Mutating a minibinder against a bacterial IS200-like transposase domain

The starting design is an 89-residue minibinder that lays its second strand along the edge of a target strand and rests its first helix on the neighbouring surface. The target is a bacterial transposase IS200-like domain-containing protein. All the structures and binding effects here come from computation, not measurement.

Target sequence: MDKYIRHNRKSIRLKEYDYSRGGYYFVTICTSKLMNLFGEIVEGEIKLNEAGTIVEKCIKDMQVHFPSVSIDYYCIMPNHLHLIIILNEALSVGVQNFEPLQNQFQTIIPYSLGSVVKGLKIGVTKWFRQKSPNQKVWQRNYYEHVIRNDKDLYEIRKYIQNNPLEWEDDEYFTATHPQIPPVPKKSES

Starting design: MAKKYKITASIDVEGDEESGEAILEEFLAKVRKNKTSPEIIYDEEQNEVNIFVSSEEEVELVKKEFEEIKKKYSGLKNATFNLKIEKLQ

Co-folded model of the target and the binder:
């Protein structure tokens, strides 16, 4: 018990140290046309559909495919994802210490933030290809914010945790979110 | 905090999209490590990045990183490096 707690304190201290090197990234990835592909919000909670469950599996598997990646916080909304991705700073440029000049044109940096986002998108799209082969899943972009300090991290964690509760006020809340078709009840009652 | 500048960067390697993507990602890795606090939107379709910063000082840091990348790959004859800076408002 105490050994485990002490180890966690050391991890926290190392994370604070890593802020100065810019290893924490807030990332947002949106569906094509902000379509509600991953589920719906019910009583302030996300209810994932089958596609949303695949998204969650892909997020959890990310650390298996990218051993130097940690996911701090995430949420899956009907039409977008928010993640706090932690990259080990050695991986963003550390490979250069092993490389002679032949890697000058090496095109793949396996642990870059771009590679991580691309891998996540591909994993989800692979599932869609089997279920809805013509479904365009993702916008062909992503948003990134480099987290610089503990206050920024705290506020972003809070934003991610509260996103389902604030869905109808969210900037990604879409006009293409079909309401249940209005029952043709005349409002005279 | 208000972002006042938009820097658009693209790198196109004729006939080798993967090299263009990798070089742009190397540039972004340098931007992420410098003393800026950018917001970044990467356009995967055009291999183009939009970097939003708040000051001319940050703009100069990003420009410096781009020039360093351009110099590093100056021997690549089929590569085009584009940088555009726009003051927002």
């Amino acid at each position: 018990m105490d050994k485990y707690i002490r180890h966690n304190r050391k991890s926290i201290r190392l994370k604070e140290y890593d802020y100065s090197r810019g290893g924490y990234y807030f990332v947002t990835i949106c569906t094509s046309k902000l379509m509600n592909l991953f589920g719906e919000i019910v009583e302030g909670e996300i209810k994932l559909n089958e596609a949303g469950t695949i998204v969650e599996k892909c997020i959890k598997d990310m650390q298996v495919h990218f051993p130097s990646v940690s996911i701090d916080y995430y949420c899956i909304m009907p039409n977008h994802l928010h993640l706090i991705i932690i990259l080990n700073e050695a991986l963003s440029v550390g490979v250069q210490n092993f490389e002679p000049l032949q890697n000058q044109f090496q095109t793949i940096i396996p642990y870059s933030l771009g590679s991580v986002v691309k891998g996540l998108k591909i994993g989800v799209t692979k599932w869609f290809r089997q279920k809805s082969p013509n479904q365009k899943v993702w916008q062909r972009n992503y948003y990134e914010h480099v987290i610089r300090n503990d206050k920024d991290l705290y506020e972003i964690r809070k934003y991610i945790q509260n996103n389902p509760l604030e869905w109808e006020d969210d900037e990604y809340f879409t006009a293409t979110h079909p309401q249940i078709p209005p029952v043709p009840k005349k409002s005279e009652s | 905090m208000a972002k006042k500048y938009k820097i658009t960067a693209s790198i196109d390697v004729e006939g080798d999209e993967e090299s263009g993507e990798a070089i742009l990602e190397e540039f972004l890795a340098k931007v992420r490590k410098n003393k800026t606090s950018p917001e970044i939107i990467y356009d995967e379709e055009q291999n183009e990045v939009n970097i939003f910063v708040s000051s001319e000082e940050e703009v100069e840091l990003v420009k410096k990183e781009f020039e360093e990348i351009k110099k590093k790959y100056s021997g690549l004859k089929n590569a085009t490096f584009n940088l555009k800076i726009e003051k927002l408002q």

The binder's Ile40, Tyr42 and Glu44 pair backbone to backbone with the target's Glu144, Tyr142 and Arg140. From the helix, Glu21 reaches the target's Lys118, Glu25 meets Ser112 and Gly114, and Arg32 lies across Tyr25, Leu113, Glu144 and Val146. Mutations are always in the binder, and the residues they contact are the target's. This design is the initial running best.

The first round changes arginine 32 to histidine and tyrosine 42 to leucine. Arg32 forms a salt bridge with Glu144 amid its packing contacts, while Tyr42 pairs with and packs against Tyr142. Together the mutations are predicted to be severely deleterious, and no reliable pose emerges. Histidine is shorter than arginine and mostly uncharged, so it may fail to hold Glu144, but the two effects cannot be separated.

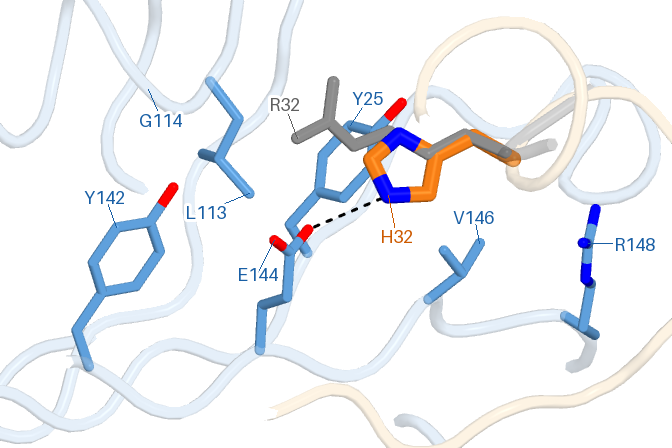
Arginine 32 to histidine near the target's Tyr25, Leu113, Glu144 and Val146, with the old side chain gray, the new one orange and target residues blue. Dashes in these pictures mark polar contacts in a single prediction; some don't hold up in repeat predictions, and the text doesn't count them.

Round two takes glutamate 39, a strand residue that hydrogen-bonds to Tyr143 and packs on it, to tyrosine. The variant is expected to be a much weaker binder. The new ring lies against His145 instead, the pose shifts, and Arg32 stops packing on Glu144. Probably the bulky ring cannot be accommodated without displacing the strand.

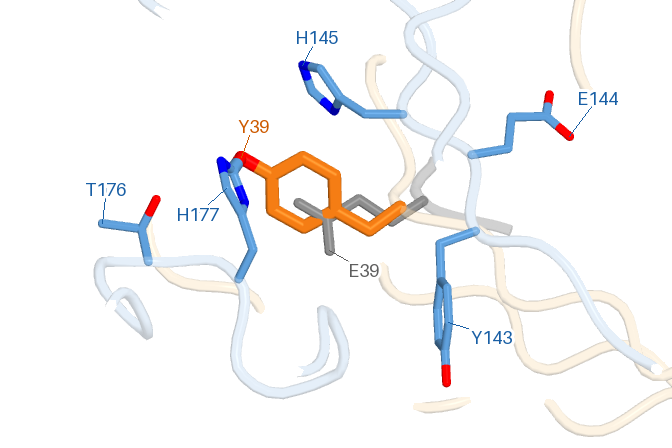
Glutamate 39 to tyrosine, with the target's Tyr143, Glu144 and His145.

Next, glutamate 21 and glutamate 45 both go to aspartate. The former has the salt bridge to Lys118, and the latter rests on Arg140 from the loop after the strand. Shortening the pair is predicted to be harmful. Asp45 gains a salt bridge to Arg140, but Asp21 loses touch with the target and Glu25 loses its hydrogen bond to the Gly114 backbone. The helix may be seated less well, though neither mutation is isolated.

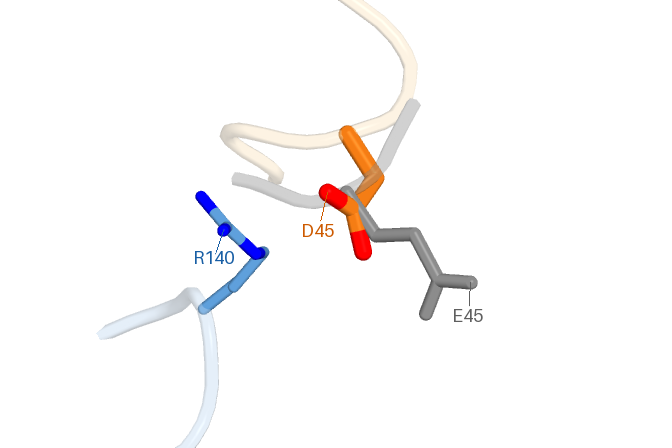
Glutamate 45 to aspartate beside the target's Arg140.

Round four combines arginine 32 to tyrosine with tyrosine 73 to glutamate. Arg32 is the helix's link to Glu144, whereas Tyr73, in the second helix, has no consistent target contact. A far weaker binder is expected, with no dependable placement on the target. Losing the long, charged arginine is again a plausible cause, although a new charge at 73 could also unsettle the binder's own fold.

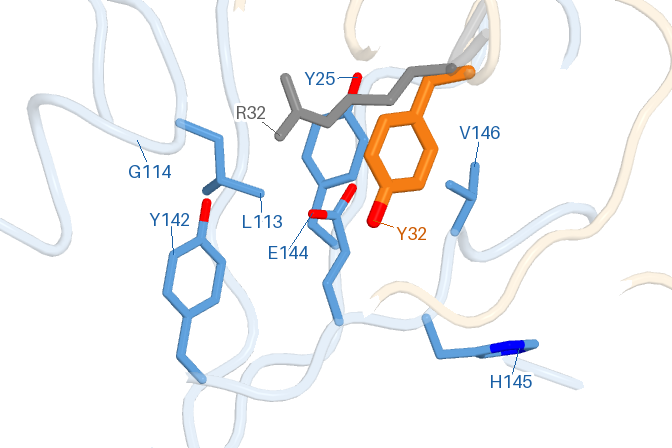
Arginine 32 to tyrosine, with the variant laid onto the earlier pose, near the target's Tyr25, Leu113, Glu144 and Val146.

Round five brings alanine 22 to leucine, lysine 33 to leucine and glutamate 44 to serine. Ala22 sits against Thr107, Lys33 grazes Arg21 and Glu89, and Glu44 forms a salt bridge with Lys121 while pairing with Arg140. The set is predicted to be very harmful, and the complex cannot be modelled with confidence. Leucine may crowd Thr107, or serine may be too short to reach Lys121.

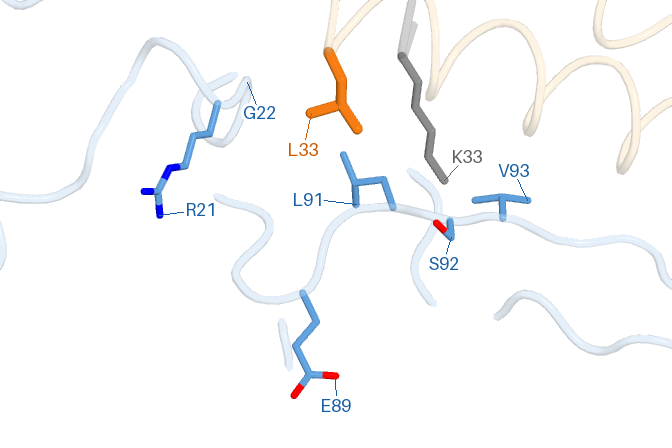
Lysine 33 to leucine, with the target's Arg21, Glu89 and Val93.

Round six changes only glutamate 18 to leucine, a first-helix position with no lasting target contact. This is predicted to be deleterious. Leucine makes no lasting contact either, so the interface does not explain the result.

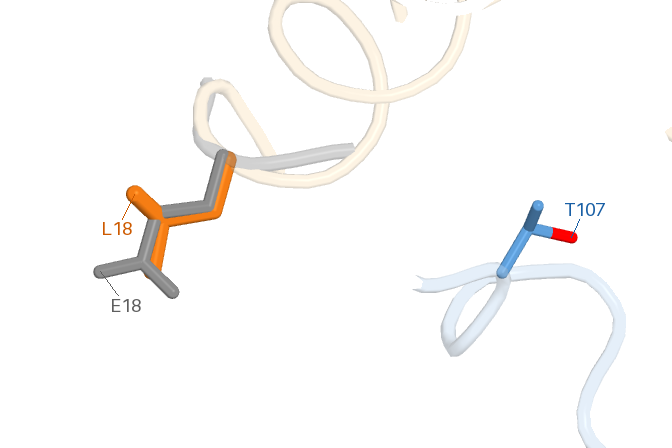
Glutamate 18 to leucine and the target's Thr107.

Lysine 33 to leucine then returns on its own, replacing the side chain that brushes Arg21 and Glu89. Alone it is predicted to be neutral, and the running best stands. The leucine packs on Glu89, apparently an even trade. That points to position 22, position 44 or the combination as the trouble in round five.

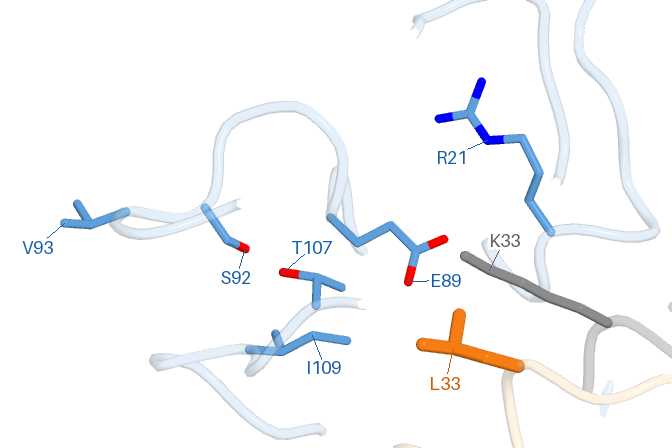
Lysine 33 to leucine, with the target's Arg21, Glu89 and Ile109.

Round eight is glutamate 25 to lysine. The glutamate packs on Ser112 and hydrogen-bonds to both that residue and the Gly114 backbone. The charge reversal is predicted to be strongly deleterious, leaving no trustworthy pose. Gly114 lies near the start of a target helix, where free backbone NH groups typically welcome a carboxylate. Lysine cannot accept such hydrogen bonds, which likely explains the loss.

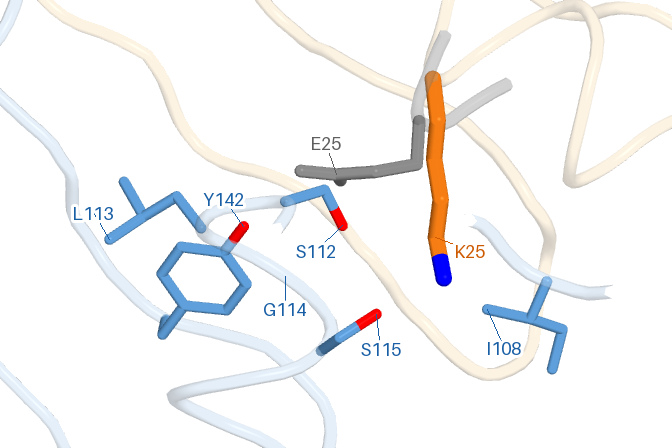
Glutamate 25 to lysine, with the target's Ser112, Leu113, Gly114 and Ser115.

Round nine changes serine 19 to threonine, isoleucine 40 to histidine and glutamate 45 to tyrosine. Ser19 has no regular partner, Ile40 pairs with and packs on Glu144, and Glu45 leans on Arg140. The result is expected to be a much weaker binder, and its position is uncertain. Replacing a good strand former in the paired segment is a reasonable suspect, but any of the three could contribute.

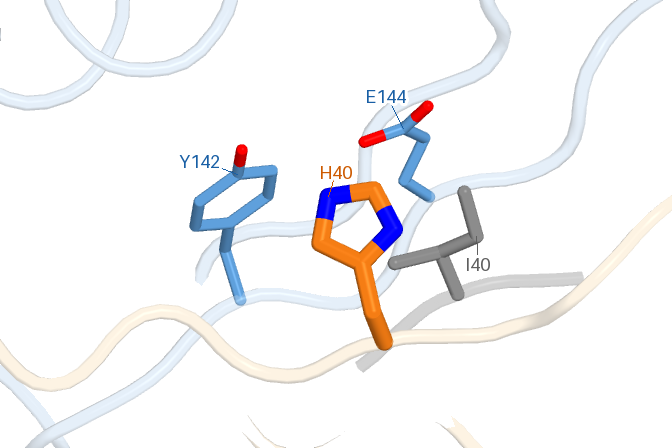
Isoleucine 40 to histidine beside the target's Tyr142 and Glu144.

In round ten, tyrosine 42, the strand partner of Tyr142, goes to arginine. The mutation is predicted to be beneficial and enters the running best. Arginine keeps both the backbone pairing and the packing, perhaps because its long stem and flat cationic tip suit an aromatic face. Elsewhere, Ile41 gains packing on Asn141, Ser19 on Phe105, and Asp43 forms a salt bridge with Arg140. Glu25 loses its hydrogen bond to Ser112, and Arg32 and Pro38 give up packing on Glu144 and Val146, respectively. The benefit may come from this broader resettling.

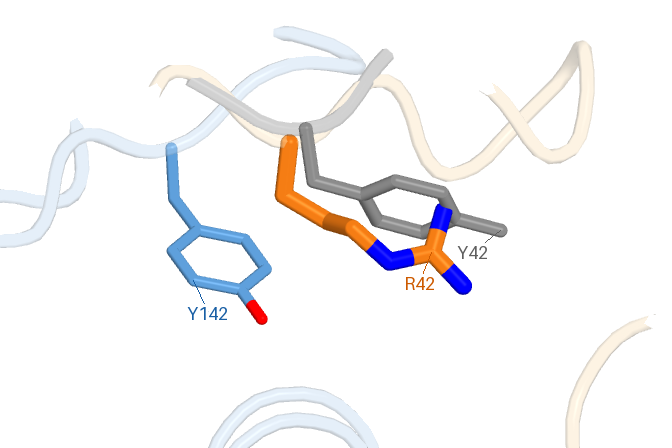
Tyrosine 42 to arginine beside the target's Tyr142.

On that background, round eleven changes threonine 36, a loop residue whose backbone hydrogen-bonds to Arg148, to isoleucine. It is predicted to be harmless but no improvement, and is not kept. The pose shifts and Tyr73 meets Leu101, yet the Arg148 bond survives, presumably because it does not need the side chain.

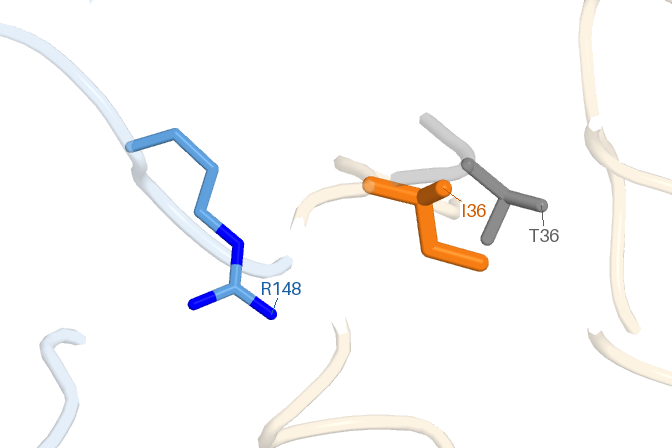
Threonine 36 to isoleucine near the target's Arg148.

Round twelve pairs glutamate 39 to aspartate with glutamate 44 to glutamine. Glu39 now only packs on Tyr143, while Glu44 pairs with Arg140, packs on Tyr142 and Lys121, and forms a salt bridge with the latter. This variant is expected to be a stronger binder and becomes the running best. Asp39 hydrogen-bonds to Tyr143 and His145 and packs on Tyr143 and Val183. Gln44 gives up the salt bridge but hydrogen-bonds to the Gly114 backbone and packs on Lys118, keeping its Arg140 and Tyr142 contacts. Better-placed polar groups probably account for the gain, which belongs to the pair.

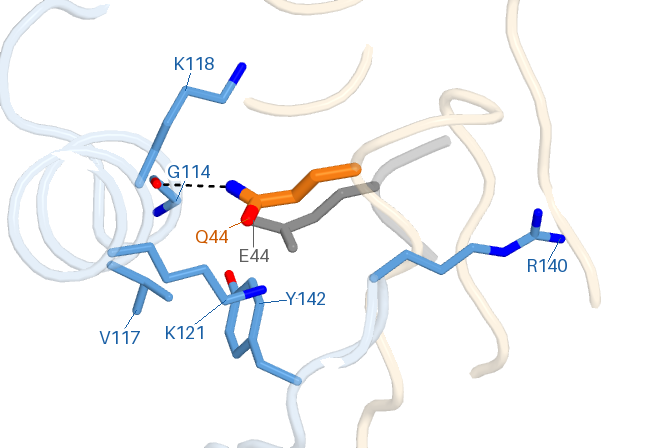
Glutamate 44 to glutamine among the target's Gly114, Lys118, Lys121, Arg140 and Tyr142.

Round thirteen makes lysine 33 to glutamate and glutamine 44 to leucine. Lys33 here has a salt bridge with Glu89, and Gln44 bonds to the backbones of Gly114 and Arg140. The combination is predicted to be harmful. Glu33 loses contact, possibly repelled by Glu89, and Leu44 packs on Gly114, Lys118 and Tyr142 without the glutamine's hydrogen bonds. New contacts from Pro38 to His145 and Gln46 to Arg140 apparently do not compensate.

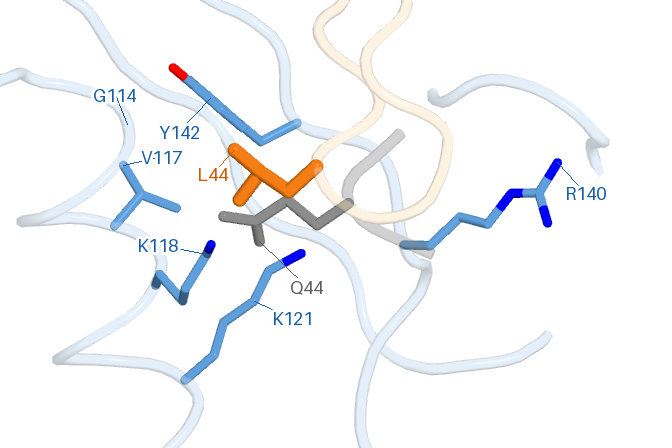
Glutamine 44 to leucine among the target's Gly114, Lys118, Arg140 and Tyr142.

Then come lysine 33 to arginine and threonine 36 to glutamate, at the positions holding Glu89 and Arg148. The pair is predicted to be neutral, so the running best is unchanged. Both new residues merely skim Arg148. Ser37 gains contacts with Val146 and Arg148, and the Pro38 backbone bonds to His145, so the loop may simply swap one grip for another.

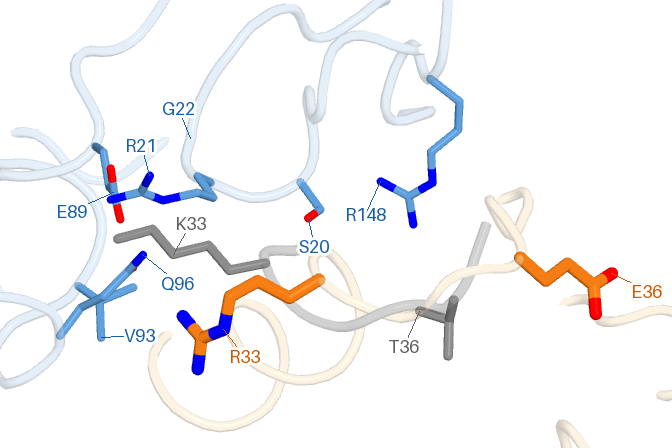
Lysine 33 to arginine and threonine 36 to glutamate, with the target's Arg21, Glu89 and Arg148.

Round fifteen changes isoleucine 7 to valine in the first strand, along with glutamate 17 to histidine and alanine 29 to threonine in the first helix. None of these residues steadily touches the target. The trio is predicted to be helpful, and all three join the running best. Thr29 comes lightly against Glu89 and Ser112, Val7 and His17 remain without partners, and Gln44 stops packing on Lys118. These contacts do little to explain the gain.

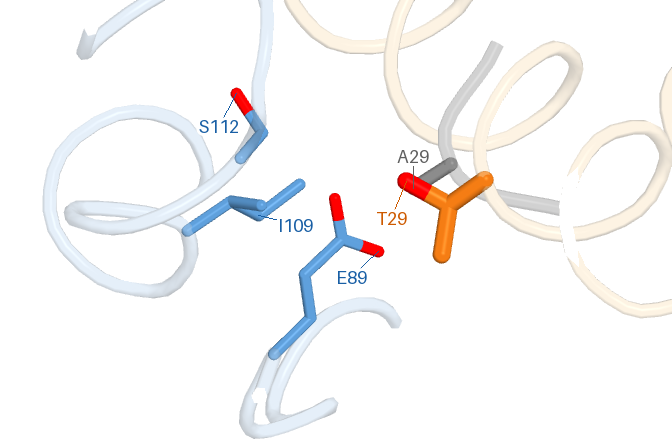
Alanine 29 to threonine, with the target's Glu89, Ile109 and Ser112.

Round sixteen is lysine 33 to histidine, where the lysine now only brushes Ser20, Arg21, Glu89 and Arg148. The predicted effect is neutral, and lysine stays. Histidine has similarly glancing contacts with Ser20, Tyr25 and Glu89, as one might expect at the rim of an interface.

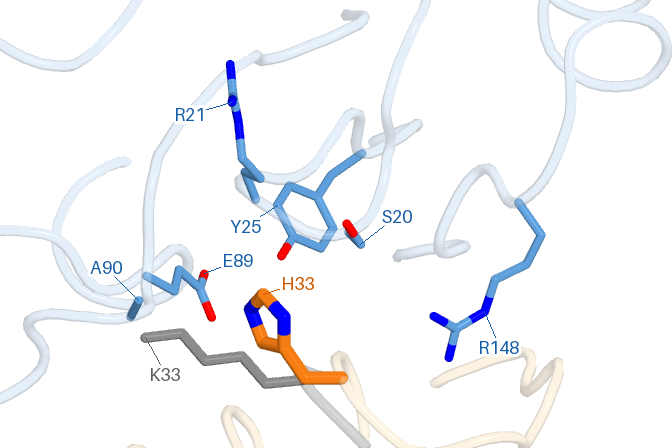
Lysine 33 to histidine near the target's Ser20, Tyr25 and Glu89.

Round seventeen changes glutamate 21 to leucine and glutamine 46 to alanine. Glu21 holds Lys118, and Gln46 packs on Arg140. The variant is expected to bind about as well as the running best and does not replace it. Leu21 has no stable contact, Ala46 hardly reaches Arg140, and Gln44 loses its pairing with Arg140. Ser37 and Pro38 gain hydrogen bonds to the Val146 backbone, which may offset this. The Lys118 salt bridge thus looks dispensable, and its loss alone may not explain round three.

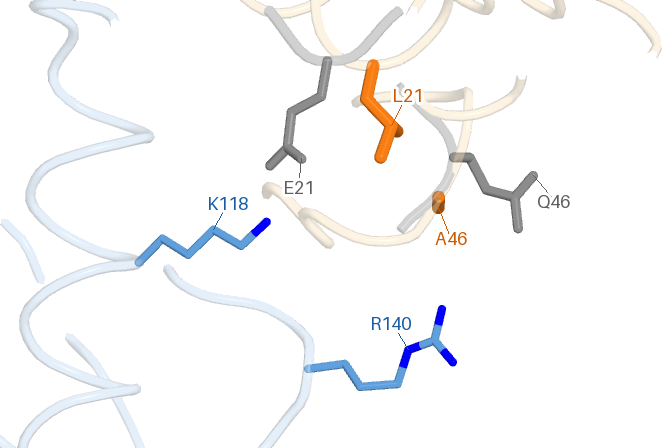
Glutamine 46 to alanine and glutamate 21 to leucine, with the target's Arg140 and Lys118.

Round eighteen combines aspartate 43 to glycine with glutamine 46 to alanine. Both original residues pack on Arg140, and Asp43 adds a salt bridge. This pair is predicted to be highly deleterious. Gly43 only grazes Asn141 and Ala46 only grazes Arg140. The pose shifts, Glu21 releases Lys118, and Gln44 loses its bonds to Gly114 and Arg140, although Pro38 pairs with Val146 and Arg42 packs on Asn141. Since Ala46 was tolerated in the previous combination, glycine is the likelier cause: it removes the charge and probably loosens the strand.

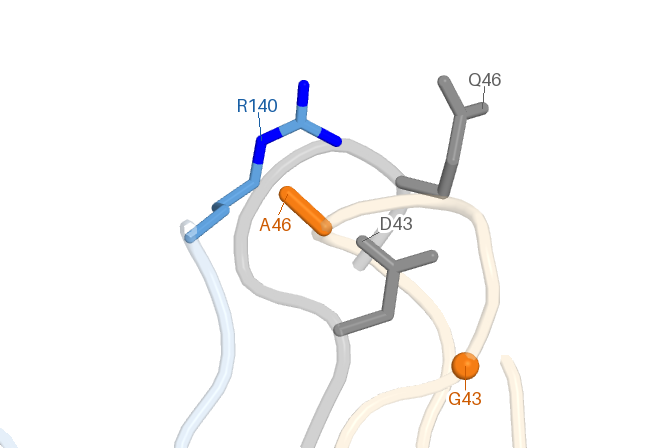
Aspartate 43 to glycine and glutamine 46 to alanine beside the target's Arg140, with the old binder laid onto the new pose.

The best design overall comes from round fifteen and carries Val7, His17, Thr29, Asp39, Arg42 and Gln44. It is expected to be a much stronger binder than the start, and its interface is modelled with confidence.

Final design: MAKKYKVTASIDVEGDHESGEAILEEFLTKVRKNKTSPDIIRDQEQNEVNIFVSSEEEVELVKKEFEEIKKKYSGLKNATFNLKIEKLQ

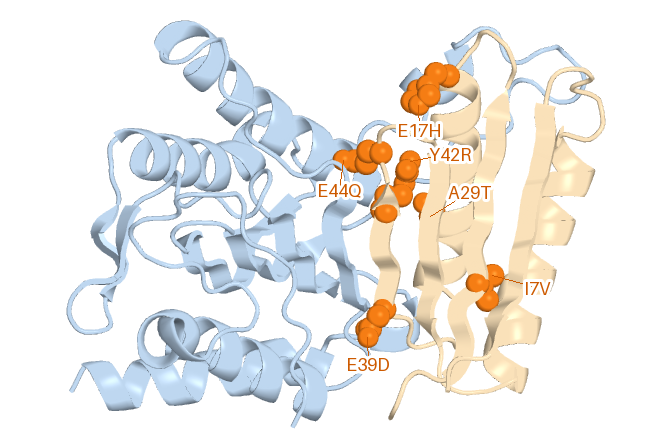
The whole final complex, with the target pale blue, the binder pale orange and side chains that differ from the start as orange spheres.

For this target, the predictions favor a binder strand paired along Arg140 to Glu144 through positions 40, 42 and 44. The preferred side chains on the binder are a short acid at 39 for the target's Tyr143 and His145, isoleucine at 40, arginine at 42 against Tyr142, and glutamine at 44 to hydrogen-bond with Gly114 and Lys121. Acids at binder positions 43 and 45 complement the target's Arg140. On the binder's helix, the predictions favor glutamate at 25 for Ser112 and Gly114, and arginine at 32 to bridge to Glu144 while covering Tyr25, Leu113 and Val146. Binder positions 33 and 36 look more forgiving.

The clearest things to avoid, each predicted to be harmful alone, are lysine at 25, tyrosine at 39 and leucine at 18. Rings at 32 or 40, glycine at 43, and serine or leucine at 44 also look unfavorable, though that evidence comes only from combined mutations.